# Side-chain substitutions in a minibinder against the pyrin domain of interferon-activable protein 204

The target is the pyrin domain of mouse interferon-activable protein 204. The site is a mostly helical surface with an adjoining loop, and it mixes nonpolar and charged side chains.

Target sequence: MVNEYKRIVLLRGLECINKHYFSLFKSLLARDLNLERDNQEQYTTIQIANMMEEKFPADSGLGKLIAFCEEVPALRKRAEILKKERSE

Starting minibinder, 82 residues: SEAERLRRLAKMHKLNLQYLLIVSDDFPDPELRRRVDEFEYLVNNGEESPANFRELRRRFKKIRRMIRAKMKESDPFYEPQD

Predicted structure:
Amino acid sequence: MVNEYKRIVLLRGLECINKHYFSLFKSLLARDLNLERDNQEQYTTIQIANMMEEKFPADSGLGKLIAFCEEVPALRKRAEILKKERSE
Amino acid sequence: SEAERLRRLAKMHKLNLQYLLIVSDDFPDPELRRRVDEFEYLVNNGEESPANFRELRRRFKKIRRMIRAKMKESDPFYEPQD
């Protein structure tokens, strides 16, 4: 079975937002994911998705990504896409 | 050290392979599948040398461009990281 959580987070989420918003998302989750301050910009989408899968129970990490997108006006359509994928 | 750098590069390309395997399944394209399969073979069987890691980087960038083009075609709100 394909890992549906990482597919949605990567393909519909982290890979679809520009570098600026990805950096903001990493900053928001830095403490929760124990990101190293000096290397924060070097964490890639797959690394972040793996850490989210490990650290957050069930699909709650996808919920955090959706909430982030809802709070950024430019990403509200992205939040809608993610919510549709999560419900299916 | 050089050995530590090579180990980090090997780990990086295993992550790159994981990424490609996860995202490429959504885009049925025989050329994409061929390139991902070749990349997987080289990651799993190739020499862990600077020359091979440069080749893996070149291949990964090409495959990622193919995937990003397909994402742009399928997602009107796509904003790539680069």
């Amino acid at each position: 079975m394909v890992n549906e959580y990482k597919r949605i987070v990567l393909l519909r989420g982290l890979e679809c937002i520009n570098k600026h918003y990805f950096s903001l998302f990493k900053s928001l989750l830095a403490r929760d994911l124990n990101l190293e301050r000096d290397n924060q910009e070097q964490y890639t989408t797959i690394q972040i998705a793996n850490m989210m899968e490990e650290k957050f129970p069930a699909d709650s990490g996808l919920g955090k990504l959706i909430a982030f997108c809802e709070e950024v006006p430019a990403l509200r359509k992205r939040a809608e896409i993610l919510k549709k994928e999560r419900s299916e | 050290s050089e050995a530590e750098r090579l180990r980090r590069l090997a780990k990086m390309h295993k992550l790159n392979l994981q990424y490609l395997l996860i995202v490429s399944d959504d885009f049925p394209d025989p050329e994409l599948r061929r390139r991902v399969d070749e990349f997987e073979y080289l990651v799993n069987n190739g020499e862990e040398s600077p020359a091979n890691f440069r080749e893996l980087r070149r291949r990964f960038k090409k495959i990622r461009r193919m995937i990003r083009a397909k994402m742009k075609e399928s997602d009107p709100f796509y904003e790539p990281q680069d």

All structures and outcomes here are computed rather than measured. Each mutant is made from and compared with the reference, the best design so far, and its substitutions carry forward only if it becomes the new reference.

## Helix 1 and the C-terminal loop

Mutant 1 carries Y to A at position 78 and D to N at position 82, both in the binder's C-terminal loop. Y78 rests against target C16, while D82 has no stable partner. This mutant seems, in the prediction, to bind about as strongly as the reference, which is kept. A78 still meets target C16, and N82 hydrogen-bonds to target K19, suggesting that the aromatic ring is dispensable in this setting.

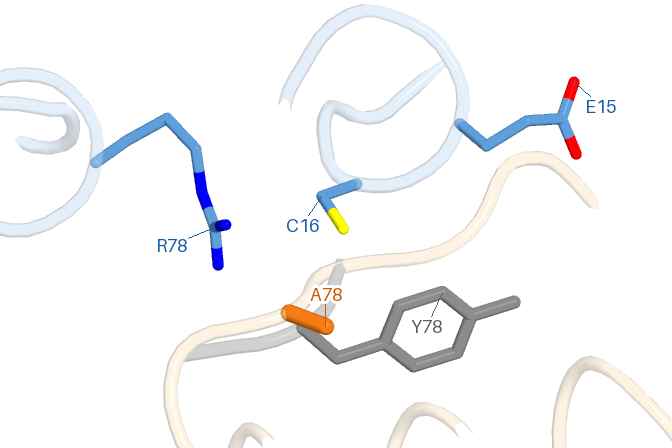
Y to A at position 78 near target E15, C16 and R78, with the old side chain gray, the new one orange and target residues blue. Dashes in these pictures mark polar contacts in a single prediction; the description keeps to bonds found in a majority of the models.

Mutant 2 combines L to V at position 15 and I to D at position 22, in helix 1, with E to I at loop position 79. L15 touches target Q47, I22 lies against target K6, R7 and L10, and E79 pairs its backbone with that of target C16, I17 and N18. Per the model, the combination probably impairs recognition severely, and it is discarded. No reliable bound arrangement emerges. Placing a charge against target L10 may be costly, but the three effects cannot be separated.

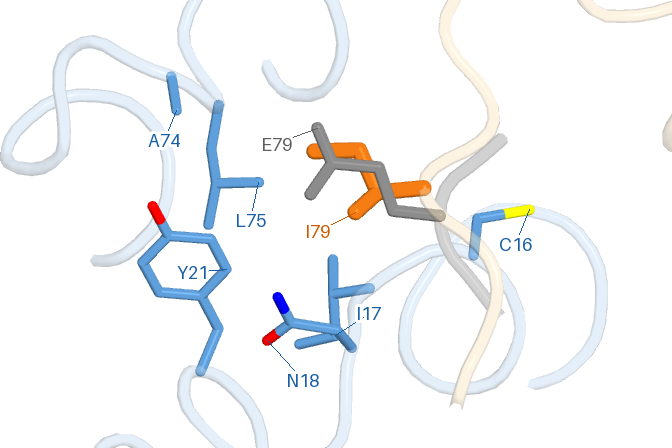
E to I at position 79, with target C16, I17, N18 and Y21.

Mutant 3 has D to Y at position 26 and Y to H at position 78. D26, in helix 1, forms salt bridges with target R7 and R12 and touches target L11; Y78 meets target C16. The pair yields a far looser predicted binder and is dropped. H78 keeps its partner and Y26 still reaches the same residues, but the salt bridges at position 26 vanish, as do the hydrogen bonds from binder E79 to target N18. A neutral ring plausibly suits the arginines less well than a carboxylate.

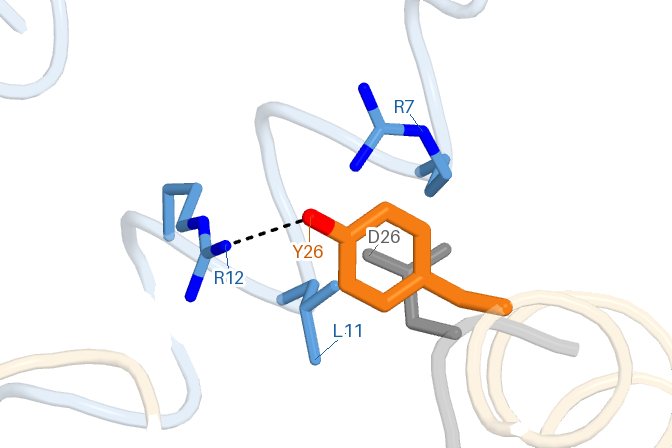
D to Y at position 26, with target R7, L11 and R12.

Mutant 4 carries Y to F at position 19 and D to N at position 82. Y19, in helix 1, lies against target L10, E15 and I46 and hydrogen-bonds to that glutamate; D82 is unengaged. The pair tends to improve modelled binding slightly, and this mutant becomes the reference. F19 retains the packing without the hydrogen bond, while N82 stays free. The ring therefore appears more important than its hydroxyl, although neither substitution is tested alone.

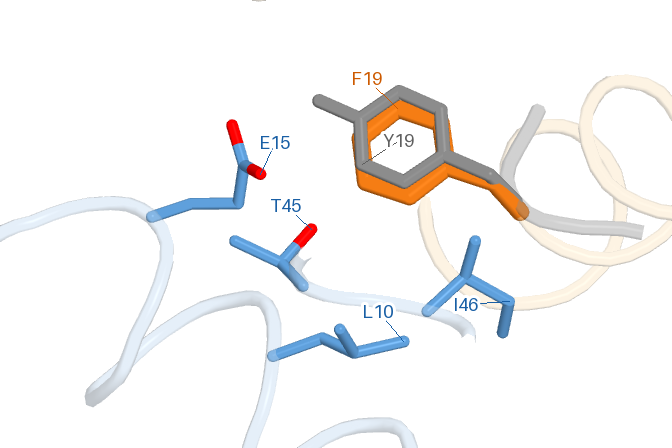
Y to F at position 19, with target L10, E15, T45 and I46.

Mutant 5 has E to A at position 4, D to E at position 26 and Y to A at position 78. E4, in helix 1, makes no lasting contact, D26 bridges target R7 and R12, and Y78 touches target C16. Judged against the reference, the predicted hold is far looser, and the mutant is set aside. The model cannot place this binder with confidence. Since A78 is tolerated in mutant 1, one possibility is that glutamate, despite its charge, is too long for position 26.

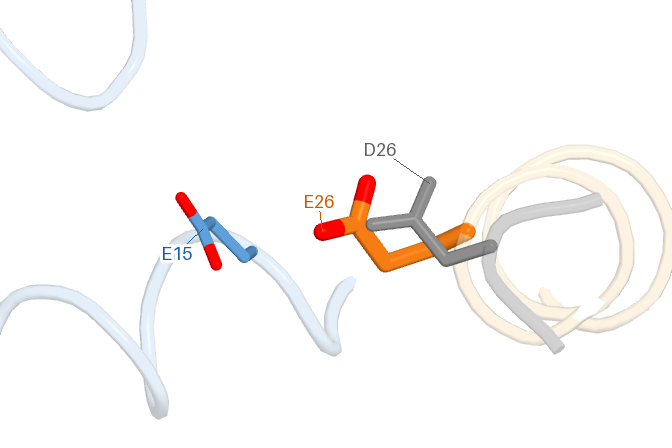
D to E at position 26, with the old binder overlaid on the new pose and target E15 shown.

## Helices 1 and 3 and the chain terminus

Mutant 6 combines Q to E at position 18, V to A at position 23 and R to K at position 64. In helix 1, Q18 touches target I46 and hydrogen-bonds to target N50, and V23 meets target L11; R64, in helix 3, has no stable partner. Affinity is estimated to be close to that of the reference, which stands. E18 and K64 form salt bridges with target K6 and E15, respectively, and A23 still reaches target L11. Packing lost elsewhere, including binder F19 against target I46, may offset these gains.

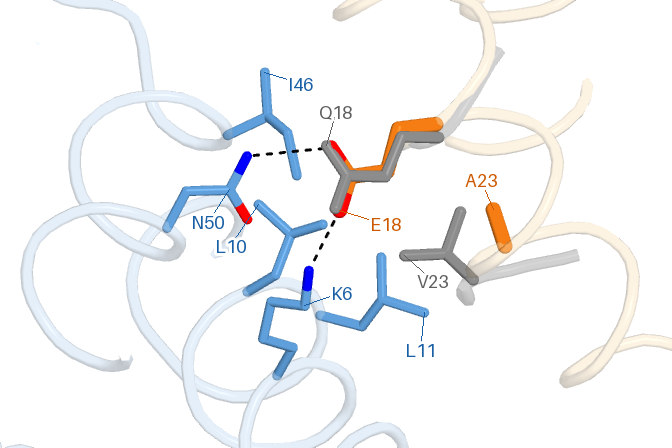
Q to E at position 18 and V to A at position 23, with target K6, L10, L11, I46 and N50.

Mutant 7 carries D to F at position 26, P to Y at position 80 and N to T at position 82. D26 pairs with target R7 and R12, P80 grazes target I17 and N18, and N82 is free. The modelled mutant seems to bind less strongly than the reference and is not kept. F26 lies against target R7 and L11 without salt bridges, while Y80 and T82 make only glancing contact. Loss of the short acidic side chain is again a plausible cause.

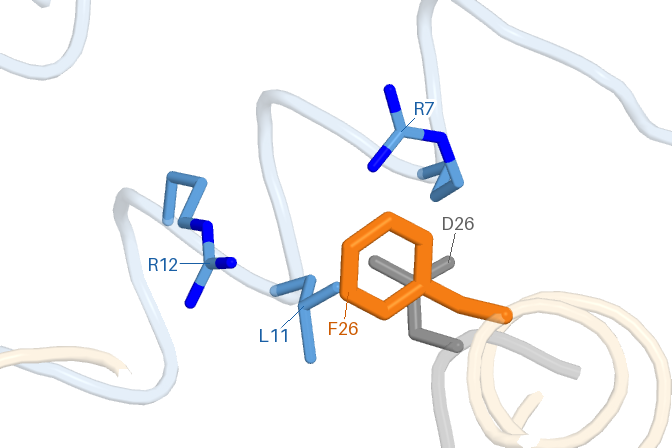
D to F at position 26, with target R7, L11 and R12.

Mutant 8 has Q to T at position 81 and N to S at position 82. In the current reference, Q81 only brushes target N18, and N82 has no partner. Per the model, these substitutions probably leave recognition intact, and the reference is unchanged. Neither new side chain engages the target steadily, so there was presumably little to lose.

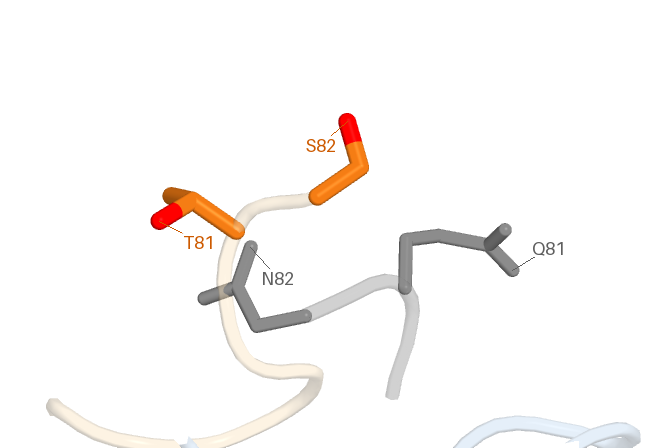
Q to T at position 81 and N to S at position 82, with the old binder overlaid on the new pose.

Mutant 9 combines Q to K at position 18, F to E at position 27 and M to K at position 71. Q18 contacts target I46 and N50, loop residue F27 touches target L11, and M71 in helix 3 covers target L11 and E15. Together they yield a looser predicted binder, which is discarded. The binder docks differently: K18 reaches target I81 and E85, E27 disengages, and K71 hydrogen-bonds to the backbone of target E15 and I17. Replacing nonpolar neighbors of target L11 with charges may disfavor the original arrangement.

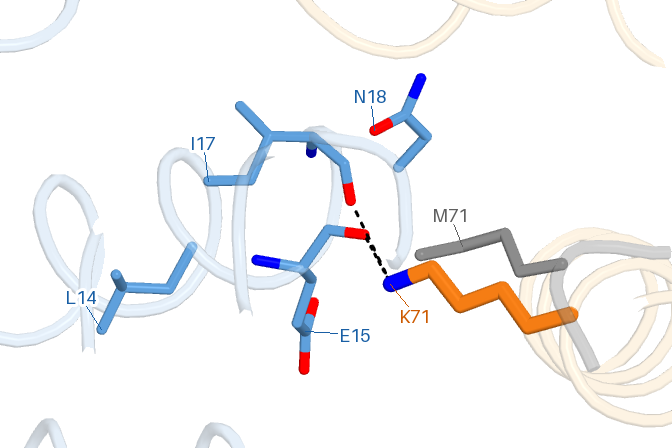
M to K at position 71, with the old binder overlaid on the new pose near target L14, E15, I17 and N18.

Mutant 10 carries V to A at position 23, K to A at position 72 and Q to N at position 81. V23 touches target L11, K72 in helix 3 is unengaged, and Q81 brushes target N18. This set tends to improve computed binding and becomes the reference. A23 keeps its contact and A72 has none, while N81 hydrogen-bonds to the backbone of target L14 and settles against target E15 and F22. The shorter amide may fit this niche better, though its contribution is not isolated.

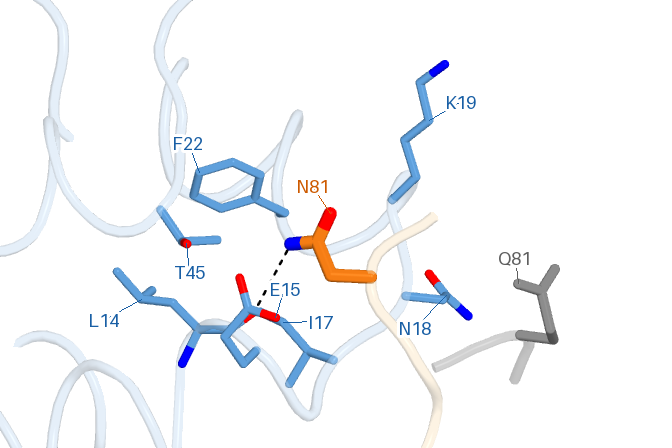
Q to N at position 81, with the old binder overlaid on the new pose near target L14, E15, N18 and F22.

## The helix 1 periphery and the loop contacts

Mutant 11 has R to A at position 7 and K to E at position 11, in helix 1, plus S to D at loop position 49. None of the original residues contacts the target steadily. The predicted hold is neither firmer nor looser, and the reference stays. The new residues are also unengaged, suggesting that charge matters little at these positions.

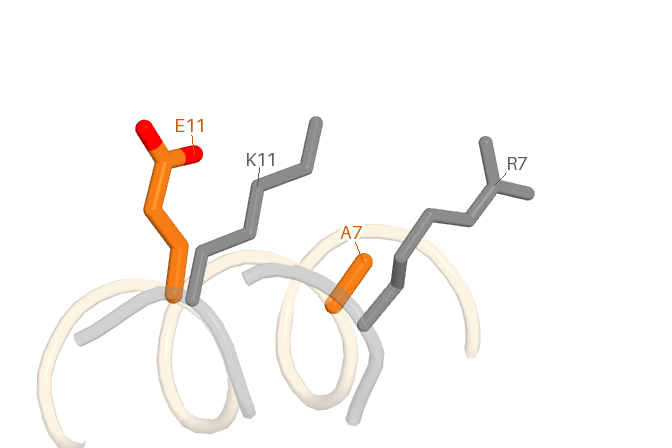
R to A at position 7 and K to E at position 11 of the binder.

Mutant 12 carries L to E at position 9 and Q to E at position 18, both in helix 1. L9 has no stable partner, and Q18 contacts target I46 and N50. Affinity is estimated to be slightly higher, making this mutant the reference. E9 stays free, E18 trades the earlier contacts for a salt bridge with target K6, and binder D25 now touches target V2. Charge pairing may help, but the same bridge accompanies no net gain in mutant 6.

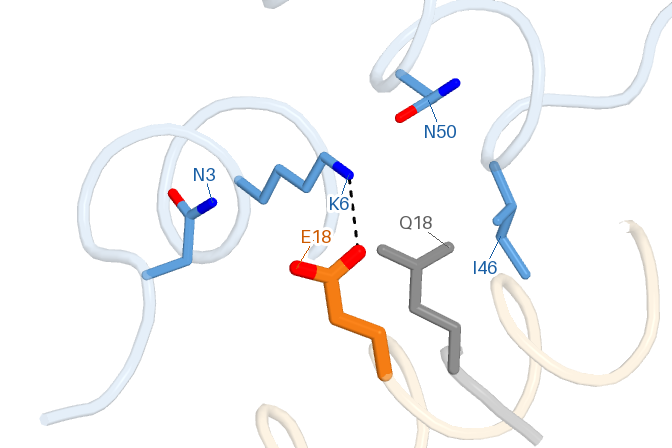
Q to E at position 18, with target N3, K6, I46 and N50.

Mutant 13 combines I to F at position 22, P to T at position 80 and N to L at position 81. I22 now lies against target V2 and R7, P80 skims the target around I17, and N81 hydrogen-bonds to the backbone of target L14 and I17. In the prediction, this mutant seems to bind far less strongly, and it is dropped. No trustworthy complex is available to explain why. Leucine cannot make the amide's hydrogen bonds, and phenylalanine may crowd position 22.

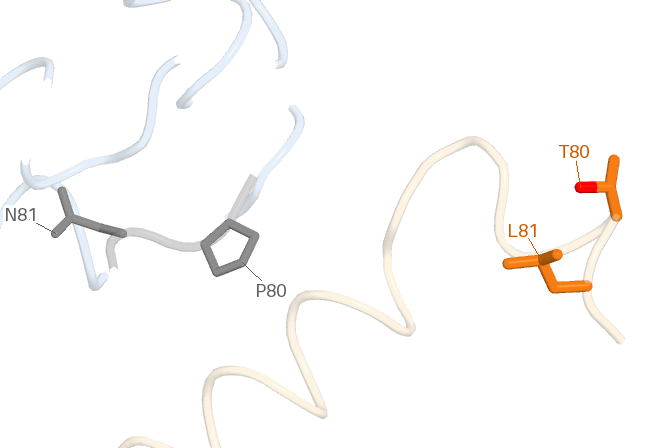
N to L at position 81 and P to T at position 80, with the old binder overlaid on the new pose.

Mutant 14 has N to R at position 81 and N to D at position 82. Besides bonding to the target backbone, N81 nestles against target E15, F22 and T45; N82 grazes target K19. Per the model, the pair probably impairs recognition, and it is not retained. R81 keeps the hydrogen bonds and adds a salt bridge to target E15 but loses target F22 and T45, while D82 remains marginal. A compact fit may matter more here than an added charge pair.

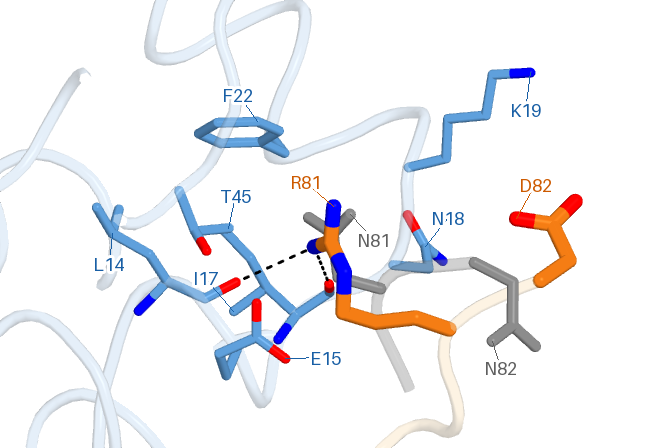
N to R at position 81 and N to D at position 82, with target L14, E15, I17, K19, F22 and T45.

Mutant 15 carries L to V at position 15 and E to V at position 79. L15 now touches target N50, while E79 pairs with the backbone of target C16, I17 and N18 and makes a further hydrogen bond to that asparagine. These substitutions yield a far looser predicted binder and are discarded. V15 shifts to target I46, and V79 keeps backbone pairing only with target I17. A β-branched residue may disturb the loop pairing, but both here and in mutant 2, V15 could be responsible.

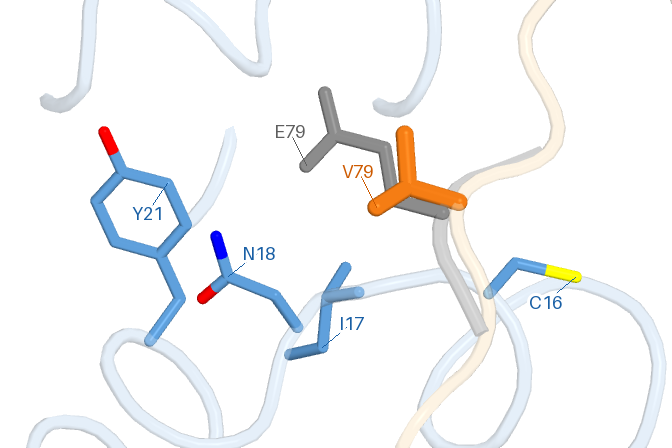
E to V at position 79, with target C16, I17, N18 and Y21.

## The interface as a whole

The best design is mutant 12, which is predicted to bind far better than the starting design. It carries L to E at position 9, Q to E at 18, Y to F at 19, V to A at 23, K to A at 72, Q to N at 81 and D to N at 82.

Final sequence: SEAERLRREAKMHKLNLEFLLIASDDFPDPELRRRVDEFEYLVNNGEESPANFRELRRRFKKIRRMIRAKMAESDPFYEPNN

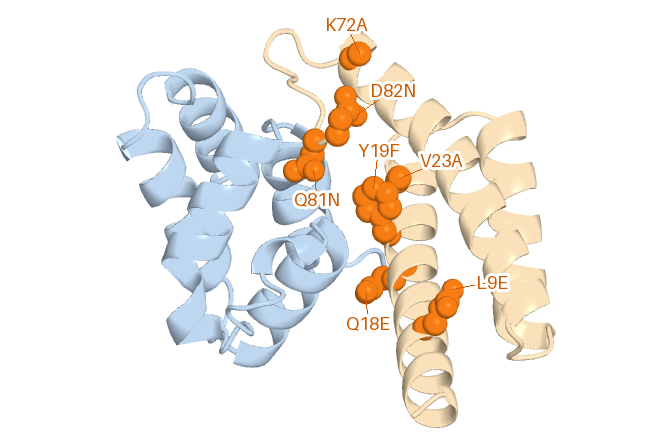
The whole final complex, with the target pale blue, the binder pale orange and side chains that differ from the start as orange spheres.

Because every mutant combines substitutions, preferences at single positions are inferences. The predictions favor a nonpolar center, with binder F19, A23 and M71 around target L11, flanked by binder L15 and I22. Beside it they favor aspartate at position 26 facing target R7 and R12 and, more tentatively, glutamate at position 18 facing target K6. In the loop, they favor E79 paired with the backbone of target C16 to N18, and a compact asparagine at position 81 that bonds to the backbone of target L14 and I17.

Binder positions 7, 11, 49 and 82 appear permissive. The predictions argue against replacing D26, even with glutamate, and against charges at positions 27 and 71. Designs with valine at 15, aspartate or phenylalanine at 22, a β-branched nonpolar residue at 79, or leucine or arginine at 81 are likewise disfavored.